A binder at this site on a bacterial methyltransferase has to cover an alanine-rich helix, which offers little side chain to grip, while also satisfying the charged groups and backbone polar atoms around it. The binder here was an antibody Fv. Every structure was a model of the complex, and every binding outcome a prediction from it rather than a measurement.

Target sequence: MSNDTATATTTQSTWVASGPAGAVGSIHRTGDGFAIRVGREADYHGAYPTLDVAKRAMHAALGPGADRPEFTEH

Starting Fv: VH: EVQLVESGGGLVQPGGSLRLSCAASGLTVSNYWLSWVRQAPGKGLEWVSVFGGRSNTYNADSVKGRFTISRDNSKNTLYLQMNSLRAEDTAVYYCARTEPFQGPDVWGQGTTVTVSS VL: DIQMTQSPSSLSASVGDRVTITCRASQSIDDDLNWYQQKPGKAPKLLIYAAEYLQSGVPSRFSGSGSGTDFTLTISSLQPEDFAIYYCQEINYDTVRWTFGPGTKVDIK

Modelled complex:
């Protein structure tokens, strides 16, 4: 079954956020935008309009003084 | 549906204490930053306290040392312990879900605290 | 600490008017600025986050712009239900500096 505008393909869009000691979360493309999961949260949440905004949201969720994570697409 | 319900407000004398509660439904409190924001009668909004990422807590200077924010994940509830209350703490206190980056996006209806002799 | 100011403190306008409200920060806050609407007796409602992004469910007549120290909320065609007080707020998750502006009251003629 196709999705939305193009509705042709499965979205392969997961970005793993990595901090100094390893993975700190991930971002997933959804039909509504981009959702985030921080640490070992069970669920993804949010519907961020762009990947850049989702990355900023991930960084904010890590708290004060946290380094900006590096993101790797999988 | 997402809902936040504050309770525990009331009339208290200066120097007294109150504990406010914010019961959440439709969301898991451990997944979000959560905050208290107050509004004195006829005045603007003032943030009070935040329960943030990695379970860090932050207080505004005006309440530092007197107020303590806490979270009980098993009850899906946020608390604000208010000690050494002063007349200037009189306000409606709102609980808010705080999505990372978006800020306070879901608000309760508030609970009223009145500090008066 | 940071100081937030808003201008004007109040205004009256007719339905259909374009309304502009400004918010100024005492030092640069990049785009870490939110706008809220609060109607009498109600909790605030988030309108705009990160200076320009419209919160889900908010009518498209609302828009935000600006960065640094000067920010603007615009209502392109004022509606009767837009009678409210509008607050800006700096939101910085690194410093946890969350300062509200003093508010702008919008009355409908």

Binder residues carry H: or L: for the heavy or light chain, and target residues have no prefix, so H45 is a target histidine. Numbering is sequential along each chain.

At the start, H:P100 and H:F101 of CDR-H3 lay against the helix containing V53, R56, A57, A60 and A61, while H:E99 and H:Q102 met the loop bearing H45 and Y48. L:D31 formed a salt bridge with R56. Beyond the helix, H:W33 contacted G63, and H:Y58 and L:V96 contacted P64. Each design was compared with the working design, meaning the best so far.

With H:F101P + L:Y49E, computed binding went down. H:F101 had covered V53, R56 and A57, while L:Y49, a framework residue, only grazed P49. The edited complex could not be modelled reliably. A second consecutive proline may have distorted CDR-H3, or glutamate may have been a poor neighbor for the nonpolar P49. Neither edit was kept.

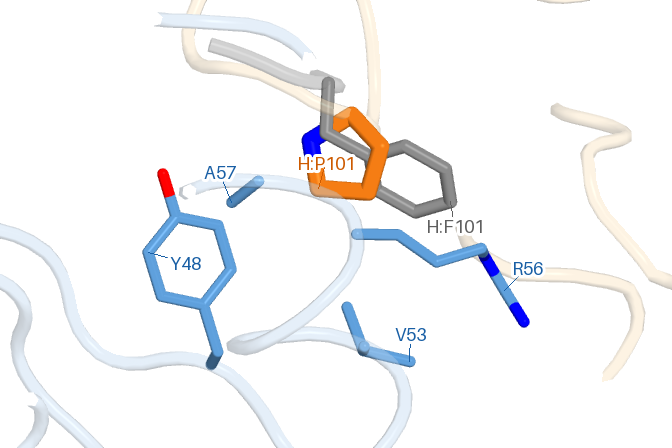
H:F101P beside Y48, V53, R56 and A57, with the old side chain gray, the new one orange and target residues blue. The close-ups each come from a single predicted structure, whose polar contacts are dashed; the text counts only contacts that most of the models share.

H:N31Y left computed binding about level. In CDR-H1, the asparagine had only brushed E41 and H45, whereas tyrosine lay against E41 and D43 and hydrogen-bonded to D43. H:P100 also traded contact with A57 for A60. The added contacts on this acidic loop brought no net benefit, so the asparagine stayed.

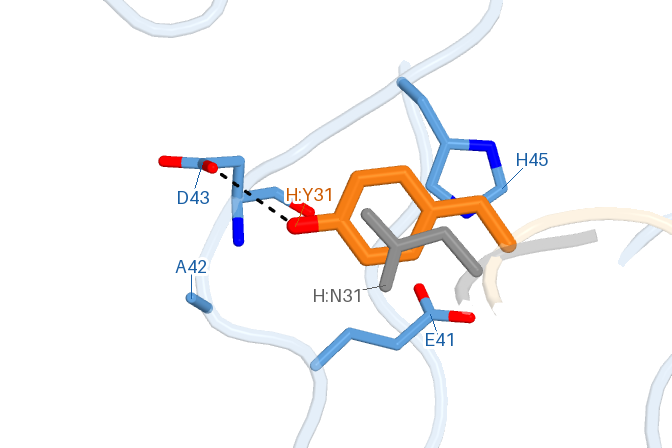
H:N31Y with target residues E41, A42, D43 and H45.

H:E99R made little difference to computed binding. The glutamate had hydrogen-bonded to H45 and Y48, while arginine made only glancing contact with H45 and G46, and H:P100 again shifted from A57 to A60. Tolerance of a charge reversal suggested that those hydrogen bonds were worth little overall. The edit was not adopted.

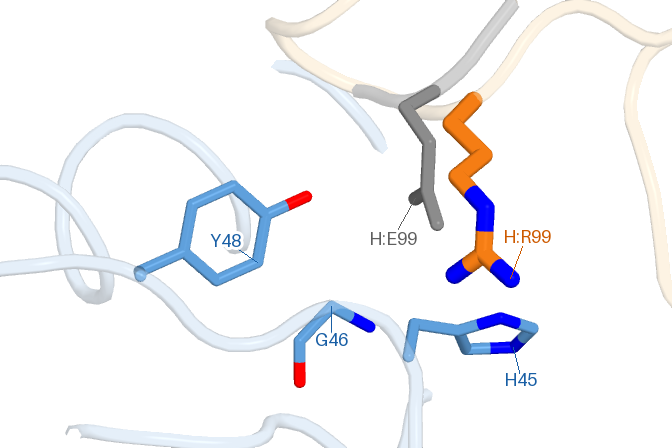
H:E99R near target residues H45, G46 and Y48.

After H:N31S, computed binding was essentially unchanged. In place of asparagine's faint contacts with E41 and H45 came a backbone hydrogen bond to H45, and neighboring H:Y32 settled against that histidine. With small and large side chains faring alike, this position seemed permissive, and the working design stayed as it was.

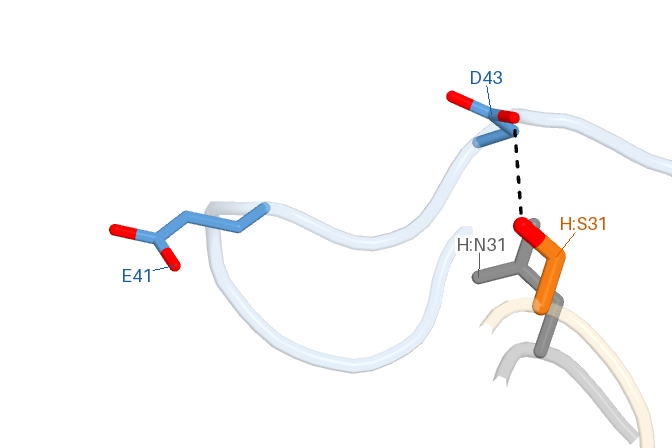
H:N31S alongside target residues E41 and D43.

Computed binding held steady with H:E99I. Isoleucine could not make glutamate's hydrogen bonds to H45 and Y48 and merely skimmed Y48, while H:P100 lost contact with A57. Acidic, basic and nonpolar residues had now performed similarly here, perhaps because the hydrogen bonds only just repaid the cost of taking a carboxylate out of water. The glutamate was retained.

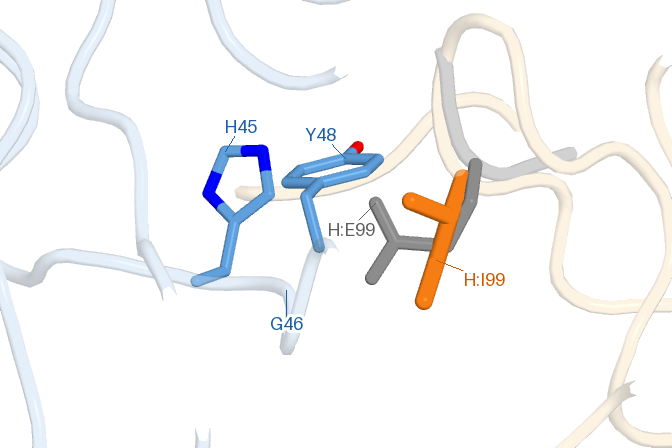
H:E99I with target residues H45, G46 and Y48.

L:Y53H + L:Y93L sent computed binding down. L:Y53 in CDR-L2 had rested on P49 and V53, and L:Y93 in CDR-L3 on A60. No dependable pose emerged for the variant. Shrinking both rings plausibly removed cover from these nonpolar spots, though either edit could have been responsible, and both tyrosines stayed.

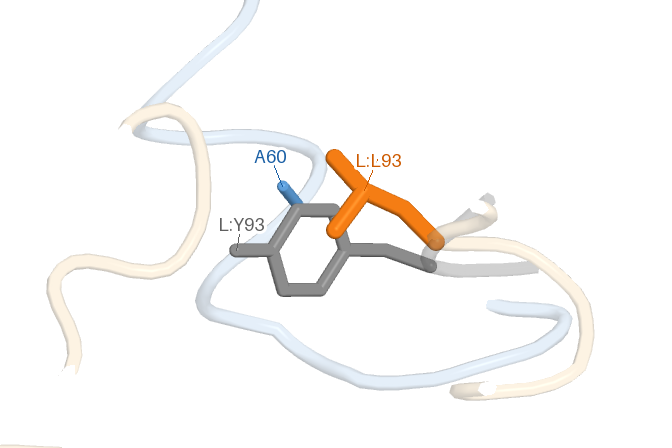
L:Y93L next to target residue A60.

H:P100K on its own lowered computed binding. The proline had fitted against A57 and A61 while its backbone hydrogen-bonded to Y48. With lysine, the binder's placement became uncertain. A compact, rigid ring probably suited the small alanines and held the backbone in position, which a long, flexible, charged side chain would do poorly. The edit was discarded.

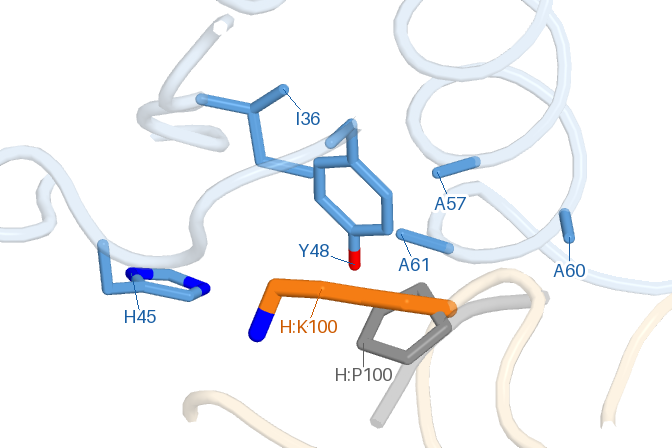
H:P100K among target residues I36, H45, Y48, A57, A60 and A61.

L:D94Q raised computed binding. In CDR-L3, the aspartate had hardly reached G63, P64 and G65. Glutamine lay against H59 and P64 and hydrogen-bonded to the backbone of G63, G65 and A66. The likely explanation was its extra reach and its neutral amide, which can donate hydrogen bonds to backbone carbonyls as a carboxylate cannot. This became the working design.

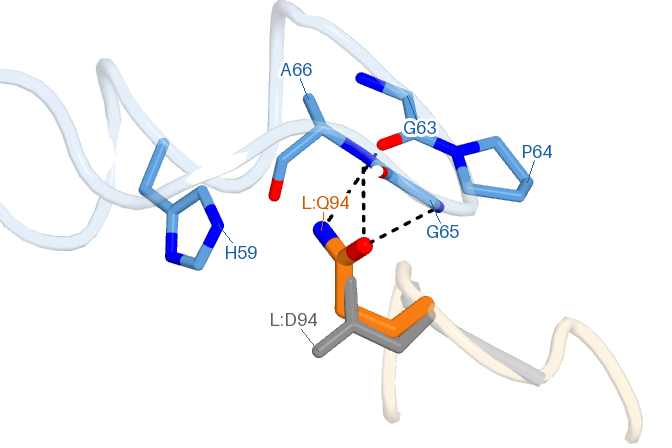
L:D94Q with target residues H59, G63, P64, G65 and A66.

Computed binding dropped with H:Y58M + L:Y49T. H:Y58 in CDR-H2 had leaned on P64, and L:Y49 had lightly touched P49. The modelled complex was too uncertain to show what replaced those contacts. Aromatic faces stack well on proline rings, and both edits removed such a face, but their effects could not be separated. Both were dropped.

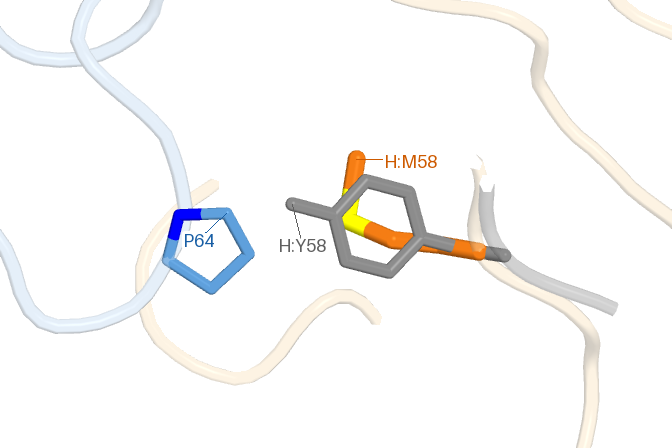
H:Y58M beside target residue P64.

H:F101L + L:Y49I produced no clear change in computed binding. Leucine kept phenylalanine's contacts with R56 and A57 but lost V53, while isoleucine sat more firmly on P49 than tyrosine had. H:E99 gained contact with H45 and G46 and a hydrogen bond to Y48, and H:W33 left G63. Neither position appeared to require an aromatic ring, but the pair was not carried forward.

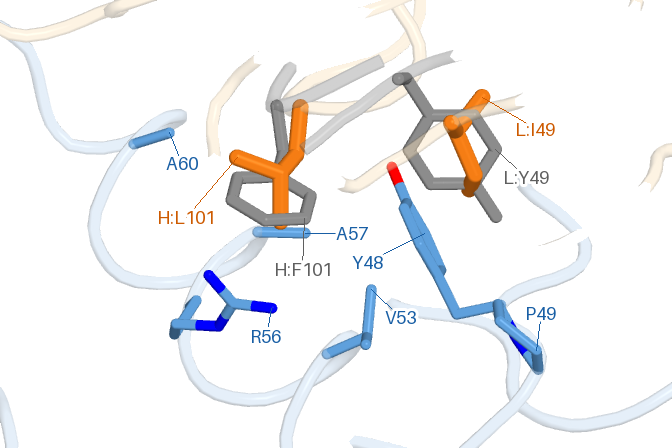
H:F101L + L:Y49I with target residues Y48, P49, V53, R56, A57 and A60.

Computed binding fell steeply with H:P100D + L:Y93V. The proline had contacted A57, A61 and Y48, and the tyrosine had covered A60. No trustworthy arrangement was found for the edited pair. Aspartate would have put a charge against the alanines, and valine may have been too short to cover A60, so either could have contributed. The working design was unchanged.

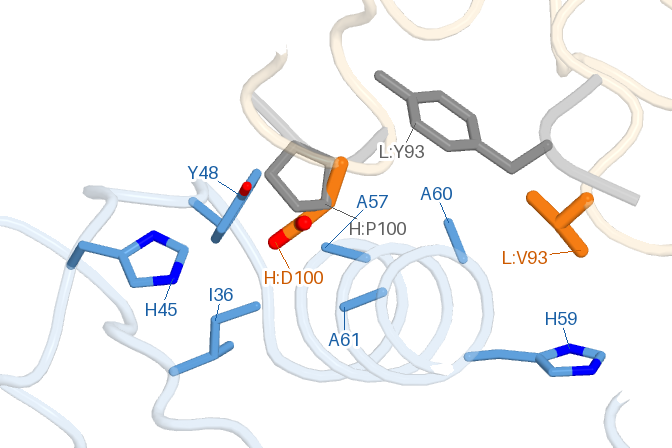
H:P100D + L:Y93V amid target residues I36, H45, Y48, A57, H59, A60 and A61.

With H:F101V + L:Y93F, computed binding went up. Valine touched V53, R56 and A57 just as phenylalanine had, and L:F93 covered A60 as the tyrosine had, so the contacts did not explain the gain. A smaller side chain may have fitted the helix more easily, or losing a hydroxyl may have suited the nonpolar surface. Both edits entered the working design.

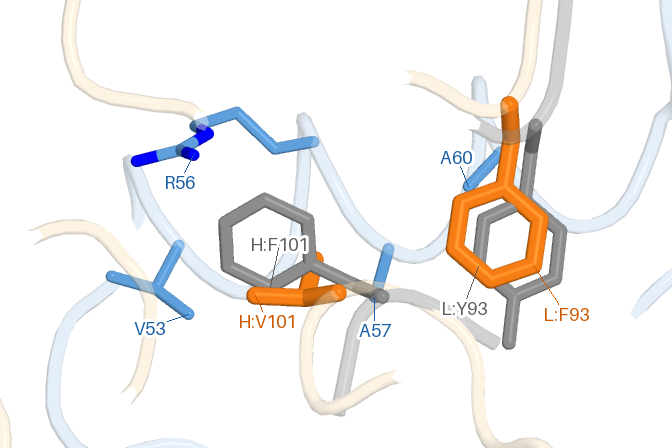
H:F101V + L:Y93F against target residues V53, R56, A57 and A60.

H:Q102R increased computed binding. Glutamine had rested against Y48. Arginine preserved that contact and added a hydrogen bond to the backbone of A47, although H:V101 lost touch with V53. Its long side chain probably let it lie along the ring while presenting a donor to the loop's backbone. The arginine was kept.

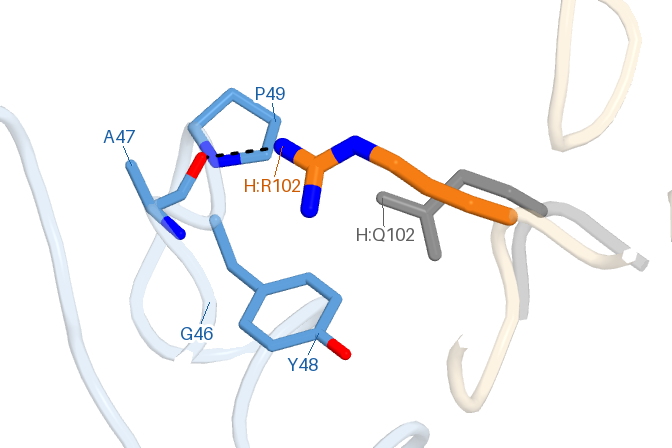
H:Q102R with target residues G46, A47, Y48 and P49.

H:Y58L + L:F93N drove computed binding far down. Leucine scarcely reached P64, where tyrosine had rested. Asparagine still touched A60 and even added a hydrogen bond to the backbone of G63. However, L:Q94 lost its contact and backbone hydrogen bond with H59, and H:R102 came away from Y48. Removing both rings seemed to loosen the wider interface, and the pair was rejected.

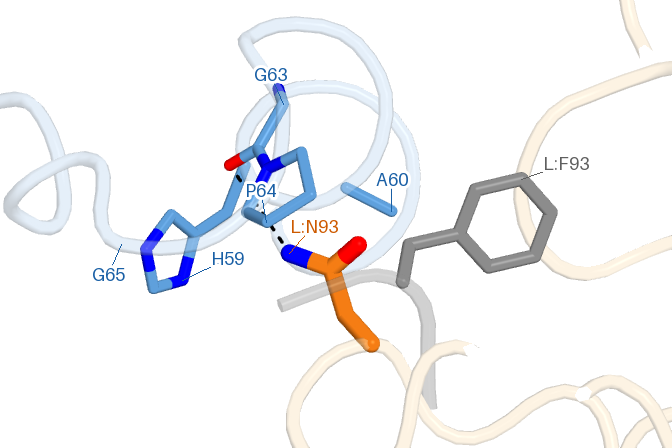
L:F93N near target residues H59, A60, G63, P64 and G65.

Computed binding rose with H:G53R + H:N56R, both in CDR-H2. Neither original residue had a persistent contact with the target. H:R53 reached across V38 and formed a salt bridge with E41, while H:R56 remained unengaged. H:N31 also gained contact with E41, and H:E99 with H45. The salt bridge was a plausible source of the gain, but neither edit was tested alone. Both were carried forward.

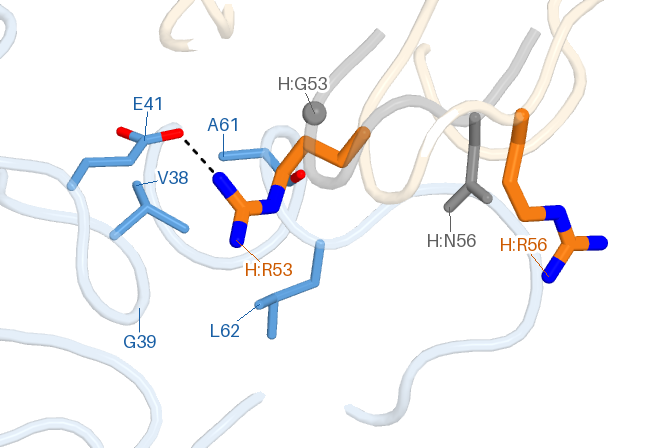
H:G53R + H:N56R with target residues V38, G39, E41, A61 and L62.

H:P100M + L:D32G brought computed binding down sharply. Methionine touched A57, A60 and A61 but lacked proline's backbone hydrogen bond to Y48. Glycine gave up the salt bridge that L:D32, in CDR-L1, made with R56 in the working design. H:N31 lost its contacts with E41, D43 and H45, while H:E99 and H:V101 gained contact with Y48. Both edits removed polar anchors and probably added loop flexibility, so the loss could not be assigned to one. Neither was kept.

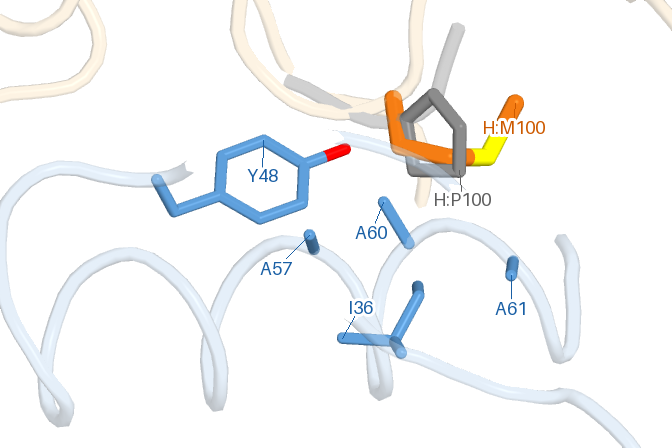
H:P100M among target residues I36, Y48, A57, A60 and A61.

The best design overall therefore carried H:G53R + H:N56R + H:F101V + H:Q102R + L:Y93F + L:D94Q. Its computed binding was far above that of the starting Fv, although the modelled interface was only moderately certain.

Final Fv: VH: EVQLVESGGGLVQPGGSLRLSCAASGLTVSNYWLSWVRQAPGKGLEWVSVFGRRSRTYNADSVKGRFTISRDNSKNTLYLQMNSLRAEDTAVYYCARTEPVRGPDVWGQGTTVTVSS VL: DIQMTQSPSSLSASVGDRVTITCRASQSIDDDLNWYQQKPGKAPKLLIYAAEYLQSGVPSRFSGSGSGTDFTLTISSLQPEDFAIYYCQEINFQTVRWTFGPGTKVDIK

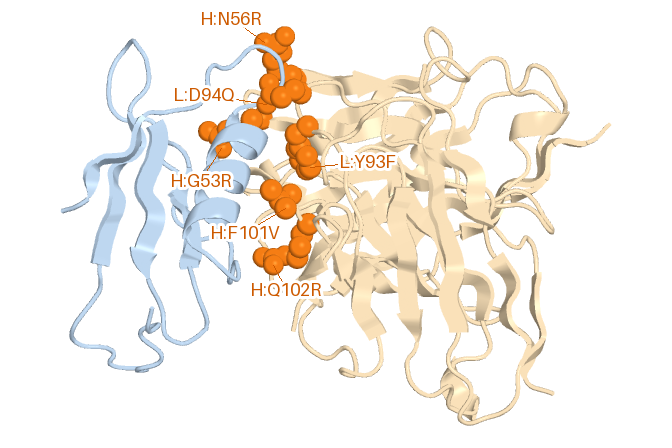
The whole final complex, with the target pale blue, the binder pale orange and side chains that differ from the start as orange spheres.

For this target, the predictions favored compact nonpolar residues against the helix: proline at H:100 over A57 and A61, and an uncharged hydrophobe as small as valine at H:101. They favored aromatic cover around that core, with L:F93 on A60, H:Y58 on P64 and L:Y53 on P49 and V53, although these positions were only ever edited in pairs.

At the edges, the clearest predicted gains from single edits came from long hydrogen-bond donors reaching target backbone: L:Q94 at the end of the helix and the following loop, and H:R102 at A47. The best model also matched charges, with H:R53 facing E41 and both L:D31 and L:D32 facing R56. H:31 and H:99 accepted quite different side chains without benefit.

The predictions argued against replacing H:P100, especially putting a charge on the alanine patch, and against the combinations that shrank the aromatic cover, added a proline at H:101 or removed an acidic partner of R56.